Student: The target is a plasmid stabilization protein from Collinsella: MAYRVYFANSVLDFIDEHVTSERVFERIEAYRELLESYPYLGAAYDPEYAAAQPPIPCRRLPIPDTPFTMYYAVDDEAQAVNVFYLDFSAANPRYRFRYLD

The starting antibody Fv, numbered sequentially along each chain, is: VH: EVQLVESGPGLVKPSETLSLTCTVSRFNYLPHTFTWIRQPPGKGLEWIGGIAYGKPPSYSSWAKSRVTISVDTSKNQFSLKLSSVTAADTAVYYCARGHYPTRYRPDFFALWGQGTLVTVSS VL: DIQMTQSPSSLSASVGDRVTITCQSIKSISSNYLGWYQQKPGKAPKLLIYEASNLQSGVPSRFSGSGSGTDFTLTISSLQPEDFATYYCAGYDSSSGVVTFGQGTKVEIK

Co-folded model of the target and the binder:
């Protein structure tokens, strides 16, 4: 049972701006591929986290051996995962979700 | 703010190889597809082919035997070579940038160069 | 390569008219694979619509796209003088990675 996993355009723009290492990009892509089989791999994002409210219910997945965290929504009816946000793991949560499609 | 600029000779003789270069003002090859599209004078758009990081180039069926697309990240450039040209290859040639494709999300061309006319003539 | 056929080849319309352009693929394609482009004389094409119905950033809301299967439509709800252009659909074949443009539709303003 494989999900279709998409990067939002704004995520690709973030990668364009901040990701120039081939190793890091290949790591990001490998975790996109893992979500095809394991859409619940990331932890559920706390919808009551006052410092950073997501635009939709989502999951949080820090990408090992990179400075980045992936945020994504699962649509079980469509069998799809939308990776709608990517940011530095150390970024201030106050500014999280400030760019979106 | 990212700009694409086509460059190369405007005149090419029949049977020779057309060589074009697209220079990208801020080049990050990783999240993008880089694409060549042409337009014969007074006619429609014709997709030639594209290239993405870690994948073999894709070409239209007519282009496979004659076209090579390549990338030189050290120069912020990608290139087109079209061999054995004829008058039918006279066109405005555009380079374009699209998103890194998945099998579920196709390439759409959001950024384009201004185009360069290449004339094939004796 | 997927053949794409547009209708009409050209049209003339007045400012304020609703304009409809159709694009037909020879075989069924996912709506995710269909885009619309605008090209003004002497200029490079501009992406208007991606995935059949999604408006590209910066494109006026009078443009909309619809359709599925073999039949797709671009609509301009109220034609403006700056909409004088040629419009192209483009279809993507996921099995080959090949893109094919329709032959174009020229819109002239009376």
């Amino acid at each position: 049972m494989a999900y279709r996993v998409y990067f939002a355009n704004s995520v690709l723009d973030f990668i364009d701006e901040h990701v120039t290492s081939e190793r890091v990009f290949e790591r990001i892509e490998a975790y996109r591929e893992l979500l095809e089989s394991y859409p619940y791999l990331g932890a559920a994002y706390d919808p009551e986290y006052a410092a950073a409210q997501p635009p939709i219910p989502c999951r949080r997945l820090p990408i090992p051996d990179t400075p980045f965290t992936m945020y994504y929504a699962v649509d079980d009816e469509a069998q799809a995962v939308n990776v709608f946000y990517l940011d530095f793991s150390a970024a201030n949560p106050r500014y999280r979700f400030r760019y979106l499609d | 703010e990212v700009q694409l600029v086509e460059s190369g000779p405007g005149l090419v003789k029949p049977s020779e190889t057309l060589s074009l270069t697209c220079t990208v003002s801020r080049f990050n090859y990783l999240p993008h597809t880089f694409t060549w599209i042409r337009q014969p004078p007074g006619k429609g758009l014709e997709w030639i082919g594209g290239i993405a990081y870690g994948k073999p180039p894709s070409y239209s069926s007519w282009a496979k035997s004659r076209v090579t697309i390549s990338v030189d990240t050290s120069k912020n450039q990608f290139s087109l070579k079209l061999s054995s040209v004829t008058a039918a290859d006279t066109a405005v040639y555009y380079c374009a940038r699209g998103h890194y494709p998945t099998r579920y999300r196709p390439d759409f061309f959001a950024l384009w160069g201004q185009g360069t006319l290449v004339t094939v003539s004796s | 390569d997927i053949q794409m056929t547009q209708s009409p080849s050209s049209l003339s319309a007045s400012v304020g008219d609703r304009v409809t352009i159709t694009c037909q693929s020879i075989k069924s394609i996912s709506s995710n694979y269909l885009g619309w482009y605008q090209q003004k004389p002497g200029k490079a094409p501009k992406l208007l619509i991606y995935e059949a119905s999604n408006l590209q950033s910066g494109v006026p809301s009078r443009f909309s796209g619809s359709g599925s299967g073999t039949d797709f439509t671009l609509t301009i709800s109220s034609l403006q003088p700056e909409d004088f252009a040629t419009y192209y659909c483009a279809g993507y074949d996921s099995s080959s990675g090949v893109v094919t443009f329709g032959q174009g539709t020229k819109v002239e303003i009376k």

Tutor: Every structure and binding outcome here is computed, not measured.

Student: The first trial changes heavy-chain R to M at position 103 and light-chain N to P at position 32. Neither original residue keeps a steady target contact. What happens?

Tutor: The pair is predicted to boost binding and becomes the baseline. Heavy-chain M103 lies against target F7, L12, F25 and E29, while light-chain P32 only grazes target R4. A flexible, nonpolar methionine probably suits that largely hydrophobic patch, though the edits are not separated.

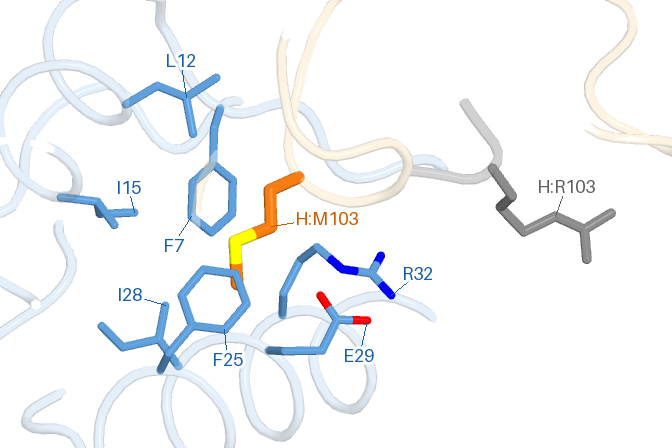
Heavy-chain R to M at position 103 near target F7, L12 and F25, with the old binder overlaid on the new pose (old side chain gray, new orange, target blue). The close-ups each come from a single predicted structure, whose polar contacts are dashed; the discussion ignores those that don't recur across predictions.

Student: What about heavy-chain N to L at position 28 and L to R at position 30? N28 hydrogen-bonds to the backbone of target D16 and V19, and L30 touches target T20, E22 and F25.

Tutor: Predicted affinity is far lower, with no reliable binding pose. Leucine's side chain cannot make those hydrogen bonds, and arginine brings charge beside an aromatic ring, so either could be responsible.

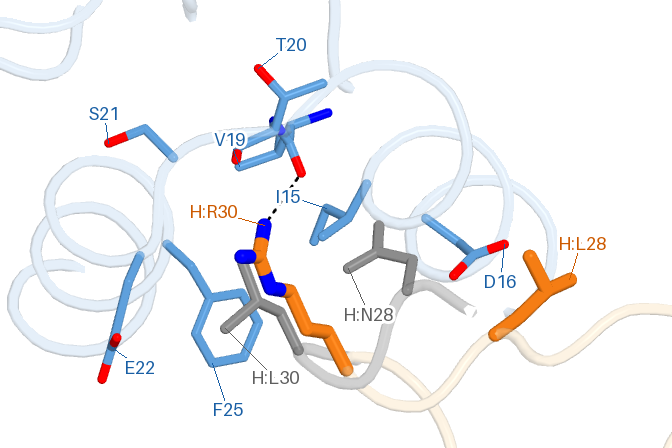
Heavy-chain edits at positions 28 and 30, near target D16, V19 and F25.

Student: Suppose the heavy chain takes L to F at position 30 and P to L at position 31, where proline rests against target I15 and D16.

Tutor: That is predicted to diminish binding sharply, leaving the pose uncertain. Larger side chains may crowd the site, and losing proline may loosen the loop.

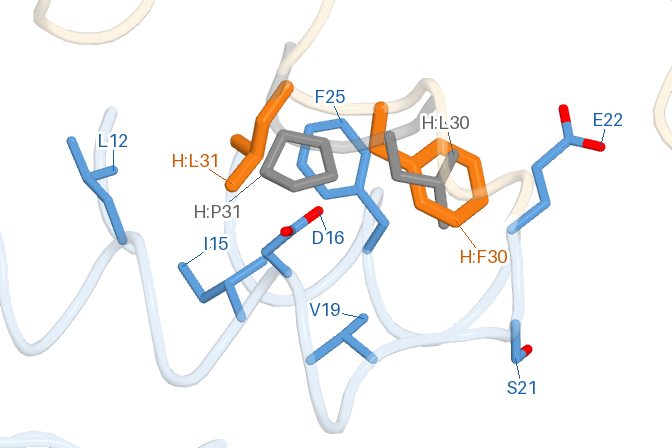
Heavy-chain edits at positions 30 and 31, near target I15, D16 and F25.

Student: Next come heavy-chain Y to R at position 100 and P to V at position 101. Y100 touches target F25, and P101 has no lasting contact.

Tutor: Predicted affinity is higher, so both join the baseline. R100 still leans on target F25, V101 remains unengaged, and heavy-chain H32 loses a hydrogen bond to target D16. These contacts do not explain the gain.

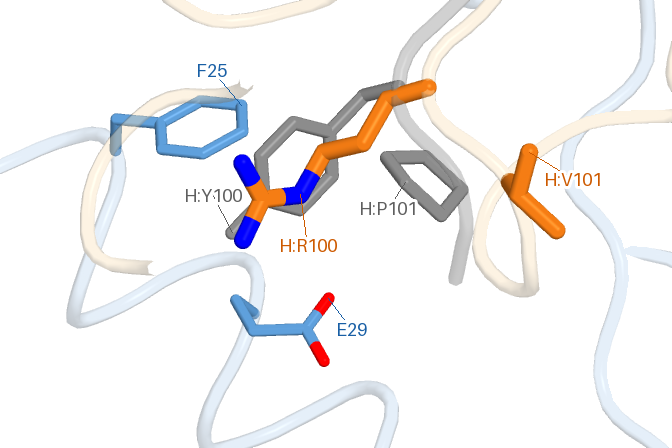
Heavy-chain edits at positions 100 and 101, near target F25 and E29.

Student: And heavy-chain N to H at position 28 with P to H at position 31? Both originals touch target I15 and D16, and N28 now bonds to the backbone of I15 too.

Tutor: Predicted affinity is much lower, and no trustworthy pose emerges. Histidine can hydrogen-bond, but its ring may not fit where these smaller residues sit.

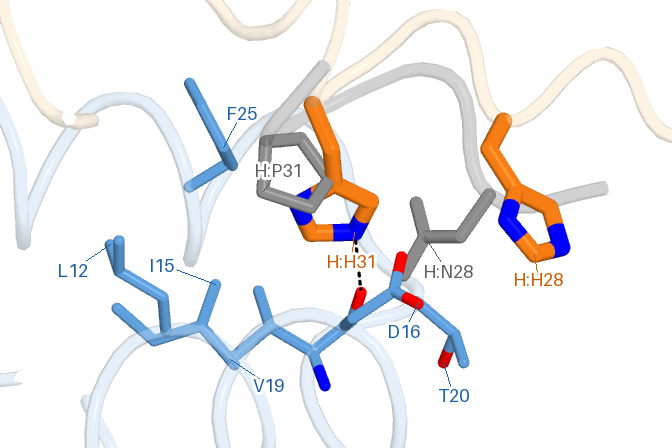
Heavy-chain edits at positions 28 and 31, near target I15, D16 and V19.

Student: How about heavy-chain N to V at position 28, the backbone-bonding site, and T to R at position 102, where threonine brushes target V5 and R32?

Tutor: They are predicted to diminish binding greatly, with no clear placement on the target. Valine lacks asparagine's amide, and the new arginine might repel target R32.

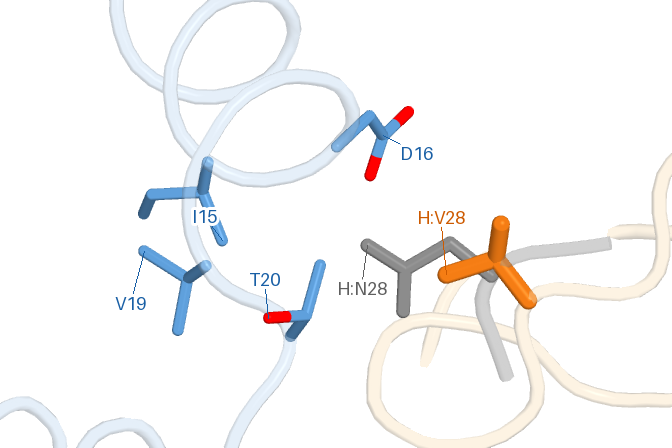
Heavy-chain N to V at position 28, near target I15, D16 and V19.

Student: Take heavy-chain T to Q at position 102 and R to G at position 105. Both originals make only light contact, R105 with target Y6 and F7.

Tutor: Even so, predicted affinity is far lower. Q102 skims target V5 and Y6, G105 has no steady partner, and heavy-chain M103 loses its packing on target F7. Glycine may make the loop too flexible to hold its neighbours in place.

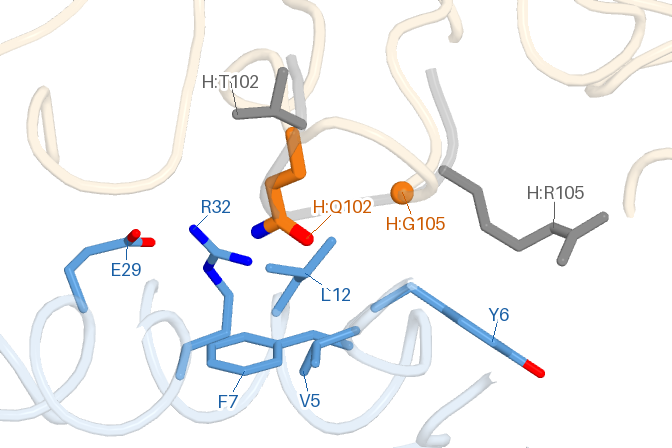
Heavy-chain edits at positions 102 and 105, near target V5, Y6 and F7.

Student: Now heavy-chain R to H at position 26 and P to N at position 57. R26 forms a salt bridge with target D16, while P57 holds no steady contact.

Tutor: This is predicted to boost binding, and both edits enter the baseline. H26 hydrogen-bonds to the side chain and backbone of target D16, and heavy-chain H32 gains contact with target L12. The shorter histidine may fit D16 more precisely, though N57 could contribute indirectly without engaging the target.

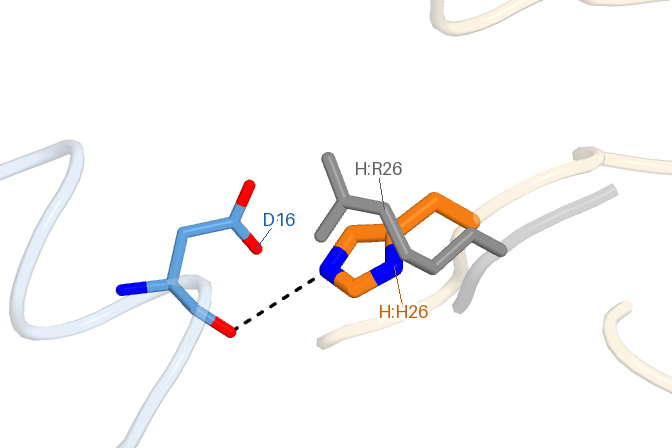
Heavy-chain R to H at position 26, beside target D16.

Student: What of heavy-chain Y to W at position 53 and R to S at position 105? Y53 lies against target E22, F25 and E26, hydrogen-bonding to E26. R105 now touches and hydrogen-bonds to target Y6.

Tutor: Predicted affinity is substantially lower. W53 keeps the packing but bonds to target E22 instead. S105 loses target Y6, and heavy-chain Y104 loses target F7. As with glycine, a small residue at 105 may leave this stretch unsupported.

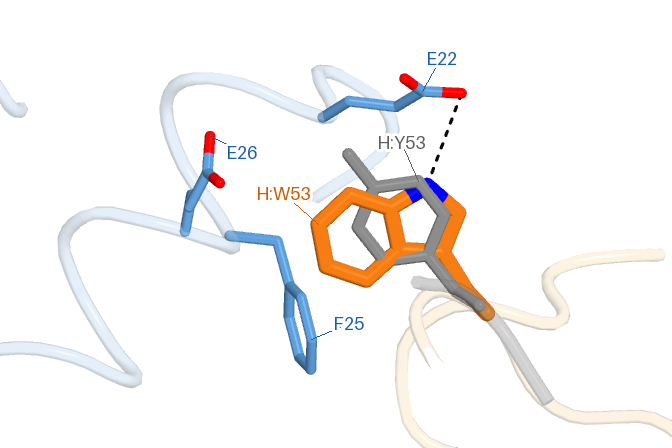
Heavy-chain Y to W at position 53, near target E22, F25 and E26.

Student: Consider heavy-chain L to I at position 30 and Y to W at position 104. L30 still meets target T20, E22 and F25, and Y104 sits against target F7, L12 and I15.

Tutor: The combination is predicted to diminish binding markedly. I30 adds target S21, and W104 reaches on to target F25, I28, E29 and R32. However, heavy-chain H26 and N28 lose hydrogen bonds to target D16 and I15, respectively. The wider contact may come at the cost of that polar fit.

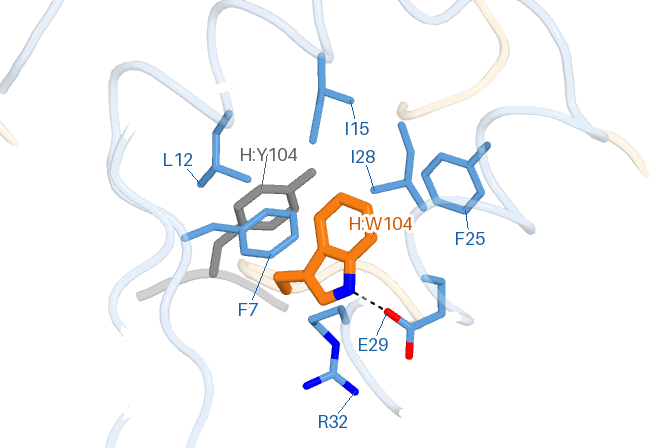
Heavy-chain Y to W at position 104, among target F7, L12, I15 and F25.

Student: At those same heavy-chain packing sites, what about L to W at position 30 and Y to H at position 104?

Tutor: Predicted affinity is far lower, and the pose is unresolved. Tryptophan may be too bulky for its site, and histidine too polar for its hydrophobic neighbours.

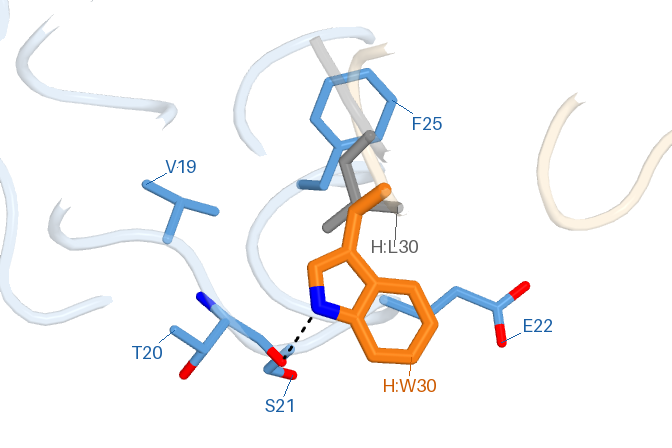
Heavy-chain L to W at position 30, near target T20, E22 and F25.

Student: Suppose we restore heavy-chain H to R at position 26 and M to R at position 103. H26 bonds to target D16. M103 now touches target F7, F25 and R32, with a backbone-to-backbone hydrogen bond to F7.

Tutor: The reversal is predicted to diminish binding heavily. R26 and R103 form salt bridges with target D16 and E36, respectively, but position 103 leaves the hydrophobic patch and heavy-chain Y104 loses target F7 and L12. The salt bridges apparently cannot replace that packing.

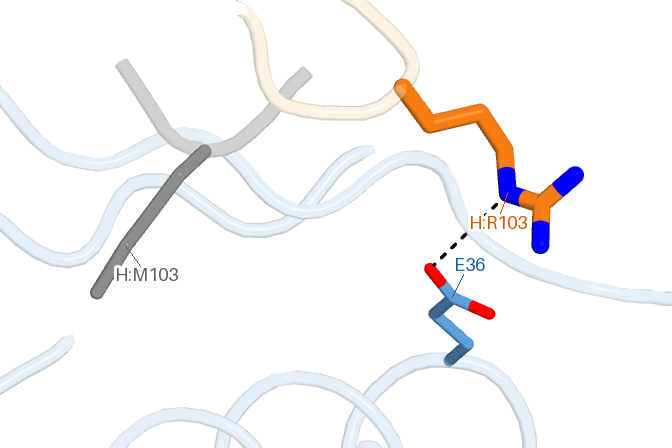
Heavy-chain M to R at position 103 near target E36, with the old binder overlaid on the new pose.

Student: And heavy-chain H to K at position 26 with Y to L at position 104, the residues against target D16 and F7?

Tutor: Predicted affinity is lower, though less drastically. K26 pairs with target E17 instead of D16, and L104 shifts to target R4 and Y6. Both leave their former partners, which probably accounts for the drop.

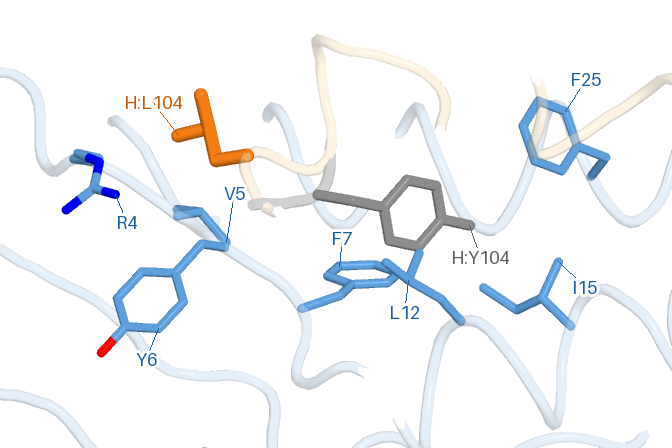
Heavy-chain Y to L at position 104, near target R4, Y6 and F7.

Student: What if heavy-chain N to V at position 28 accompanies M to L at position 103, altering residues that bond to the target's backbone?

Tutor: Predicted affinity is much lower, without a dependable pose. Branched leucine may fit less well than methionine, but the valine edit has already accompanied such a loss, so leucine's effect is unclear.

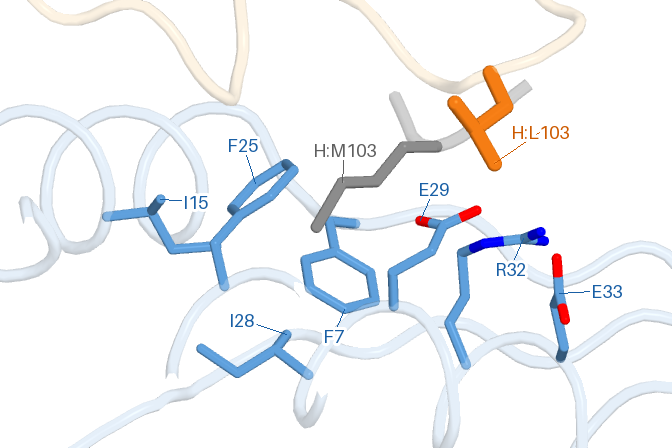
Heavy-chain M to L at position 103 near target F7 and F25, overlaid on the baseline pose.

Student: Then heavy-chain N to L at position 28, beside target D16, and Y to W at position 104, beside target F7?

Tutor: These are predicted to diminish binding severely, and the complex is uncertain. W104 allowed a pose earlier, whereas no variant replacing N28 does, suggesting that its small amide matters.

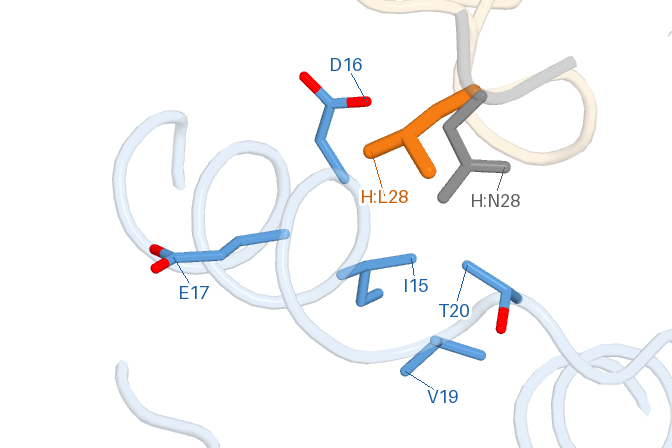
Heavy-chain N to L at position 28 near target I15, D16 and V19, overlaid on the baseline pose.

Student: How do heavy-chain L to R at position 30 and M to D at position 103 fare? Both originals touch target F25.

Tutor: Predicted affinity is far lower, with no convincing pose. Burying charges beside F25 is probably costly, since they must shed water.

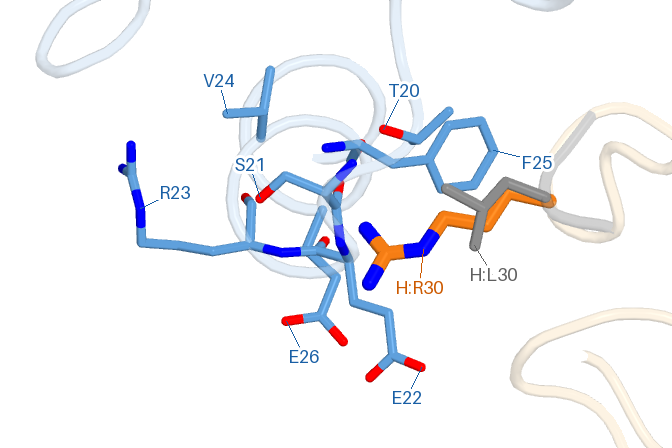
Heavy-chain L to R at position 30 near target E22 and F25, overlaid on the baseline pose.

Student: Take heavy-chain H to K at position 32 and Y to A at position 53. H32 touches target L12 and D16, and Y53 covers target E22, F25 and E26.

Tutor: They are predicted to diminish binding steeply, and placement becomes unreliable. Alanine removes a ring and its hydrogen-bonding hydroxyl, while lysine may sit poorly against L12.

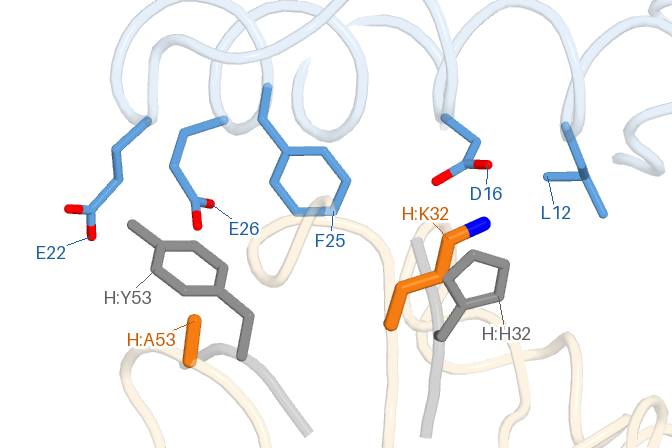
Heavy-chain edits at positions 32 and 53, near target L12, D16 and F25.

Student: What about heavy-chain Y to F at position 104, against target F7, L12 and I15, with P to L at position 106, where proline grazes target R4?

Tutor: Predicted affinity is much lower. F104 keeps all three partners and L106 has no steady one, while heavy-chain H26, N28 and P31 each lose an interaction with target D16. Losing the hydroxyl or proline's stiffness may shift the fit.

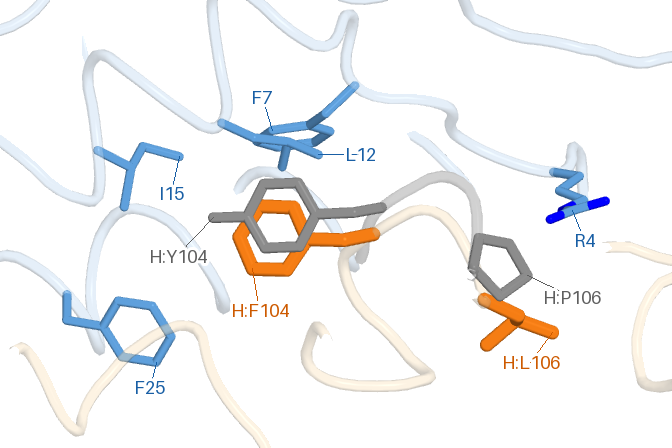
Heavy-chain edits at positions 104 and 106, near target R4, F7 and L12.

Student: Which design is best overall?

Tutor: The baseline from trial eight, with heavy-chain H26, N57, R100, V101 and M103 and light-chain P32. Its predicted affinity is far higher than the starting design's, and its modelled interface is confident: VH: EVQLVESGPGLVKPSETLSLTCTVSHFNYLPHTFTWIRQPPGKGLEWIGGIAYGKPNSYSSWAKSRVTISVDTSKNQFSLKLSSVTAADTAVYYCARGHRVTMYRPDFFALWGQGTLVTVSS VL: DIQMTQSPSSLSASVGDRVTITCQSIKSISSPYLGWYQQKPGKAPKLLIYEASNLQSGVPSRFSGSGSGTDFTLTISSLQPEDFATYYCAGYDSSSGVVTFGQGTKVEIK

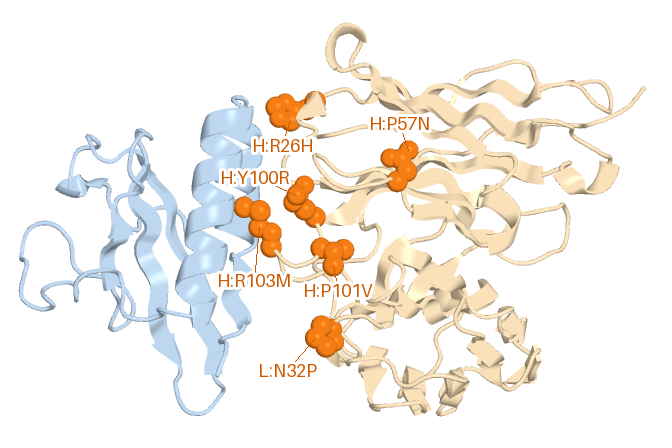
The final complex, with the target pale blue, the binder pale orange and changed side chains as orange spheres.

Student: So what does this target want from a binder?

Tutor: The predictions favor heavy-chain loops that combine precise hydrogen bonds with nonpolar packing. Around target D16, they favor histidine at 26, a small amide at 28 to meet the backbone, and a salt bridge from R97. Heavy-chain P31, H32 and H99 cover target L12, I15 and D16.

Target F25 draws heavy-chain leucine at 30, tyrosine at 53 and arginine at 100. The patch around target F7 suits flexible, nonpolar methionine at 103 and tyrosine at 104, with a long polar arginine at 105 reaching target Y6.

Since edits come in pairs, individual preferences remain inferences. The predictions argue against replacing heavy-chain N28, adding bulk or charge at 30, putting charge at 103, shrinking 105, or gaining contact area at the expense of the hydrogen bonds around target D16.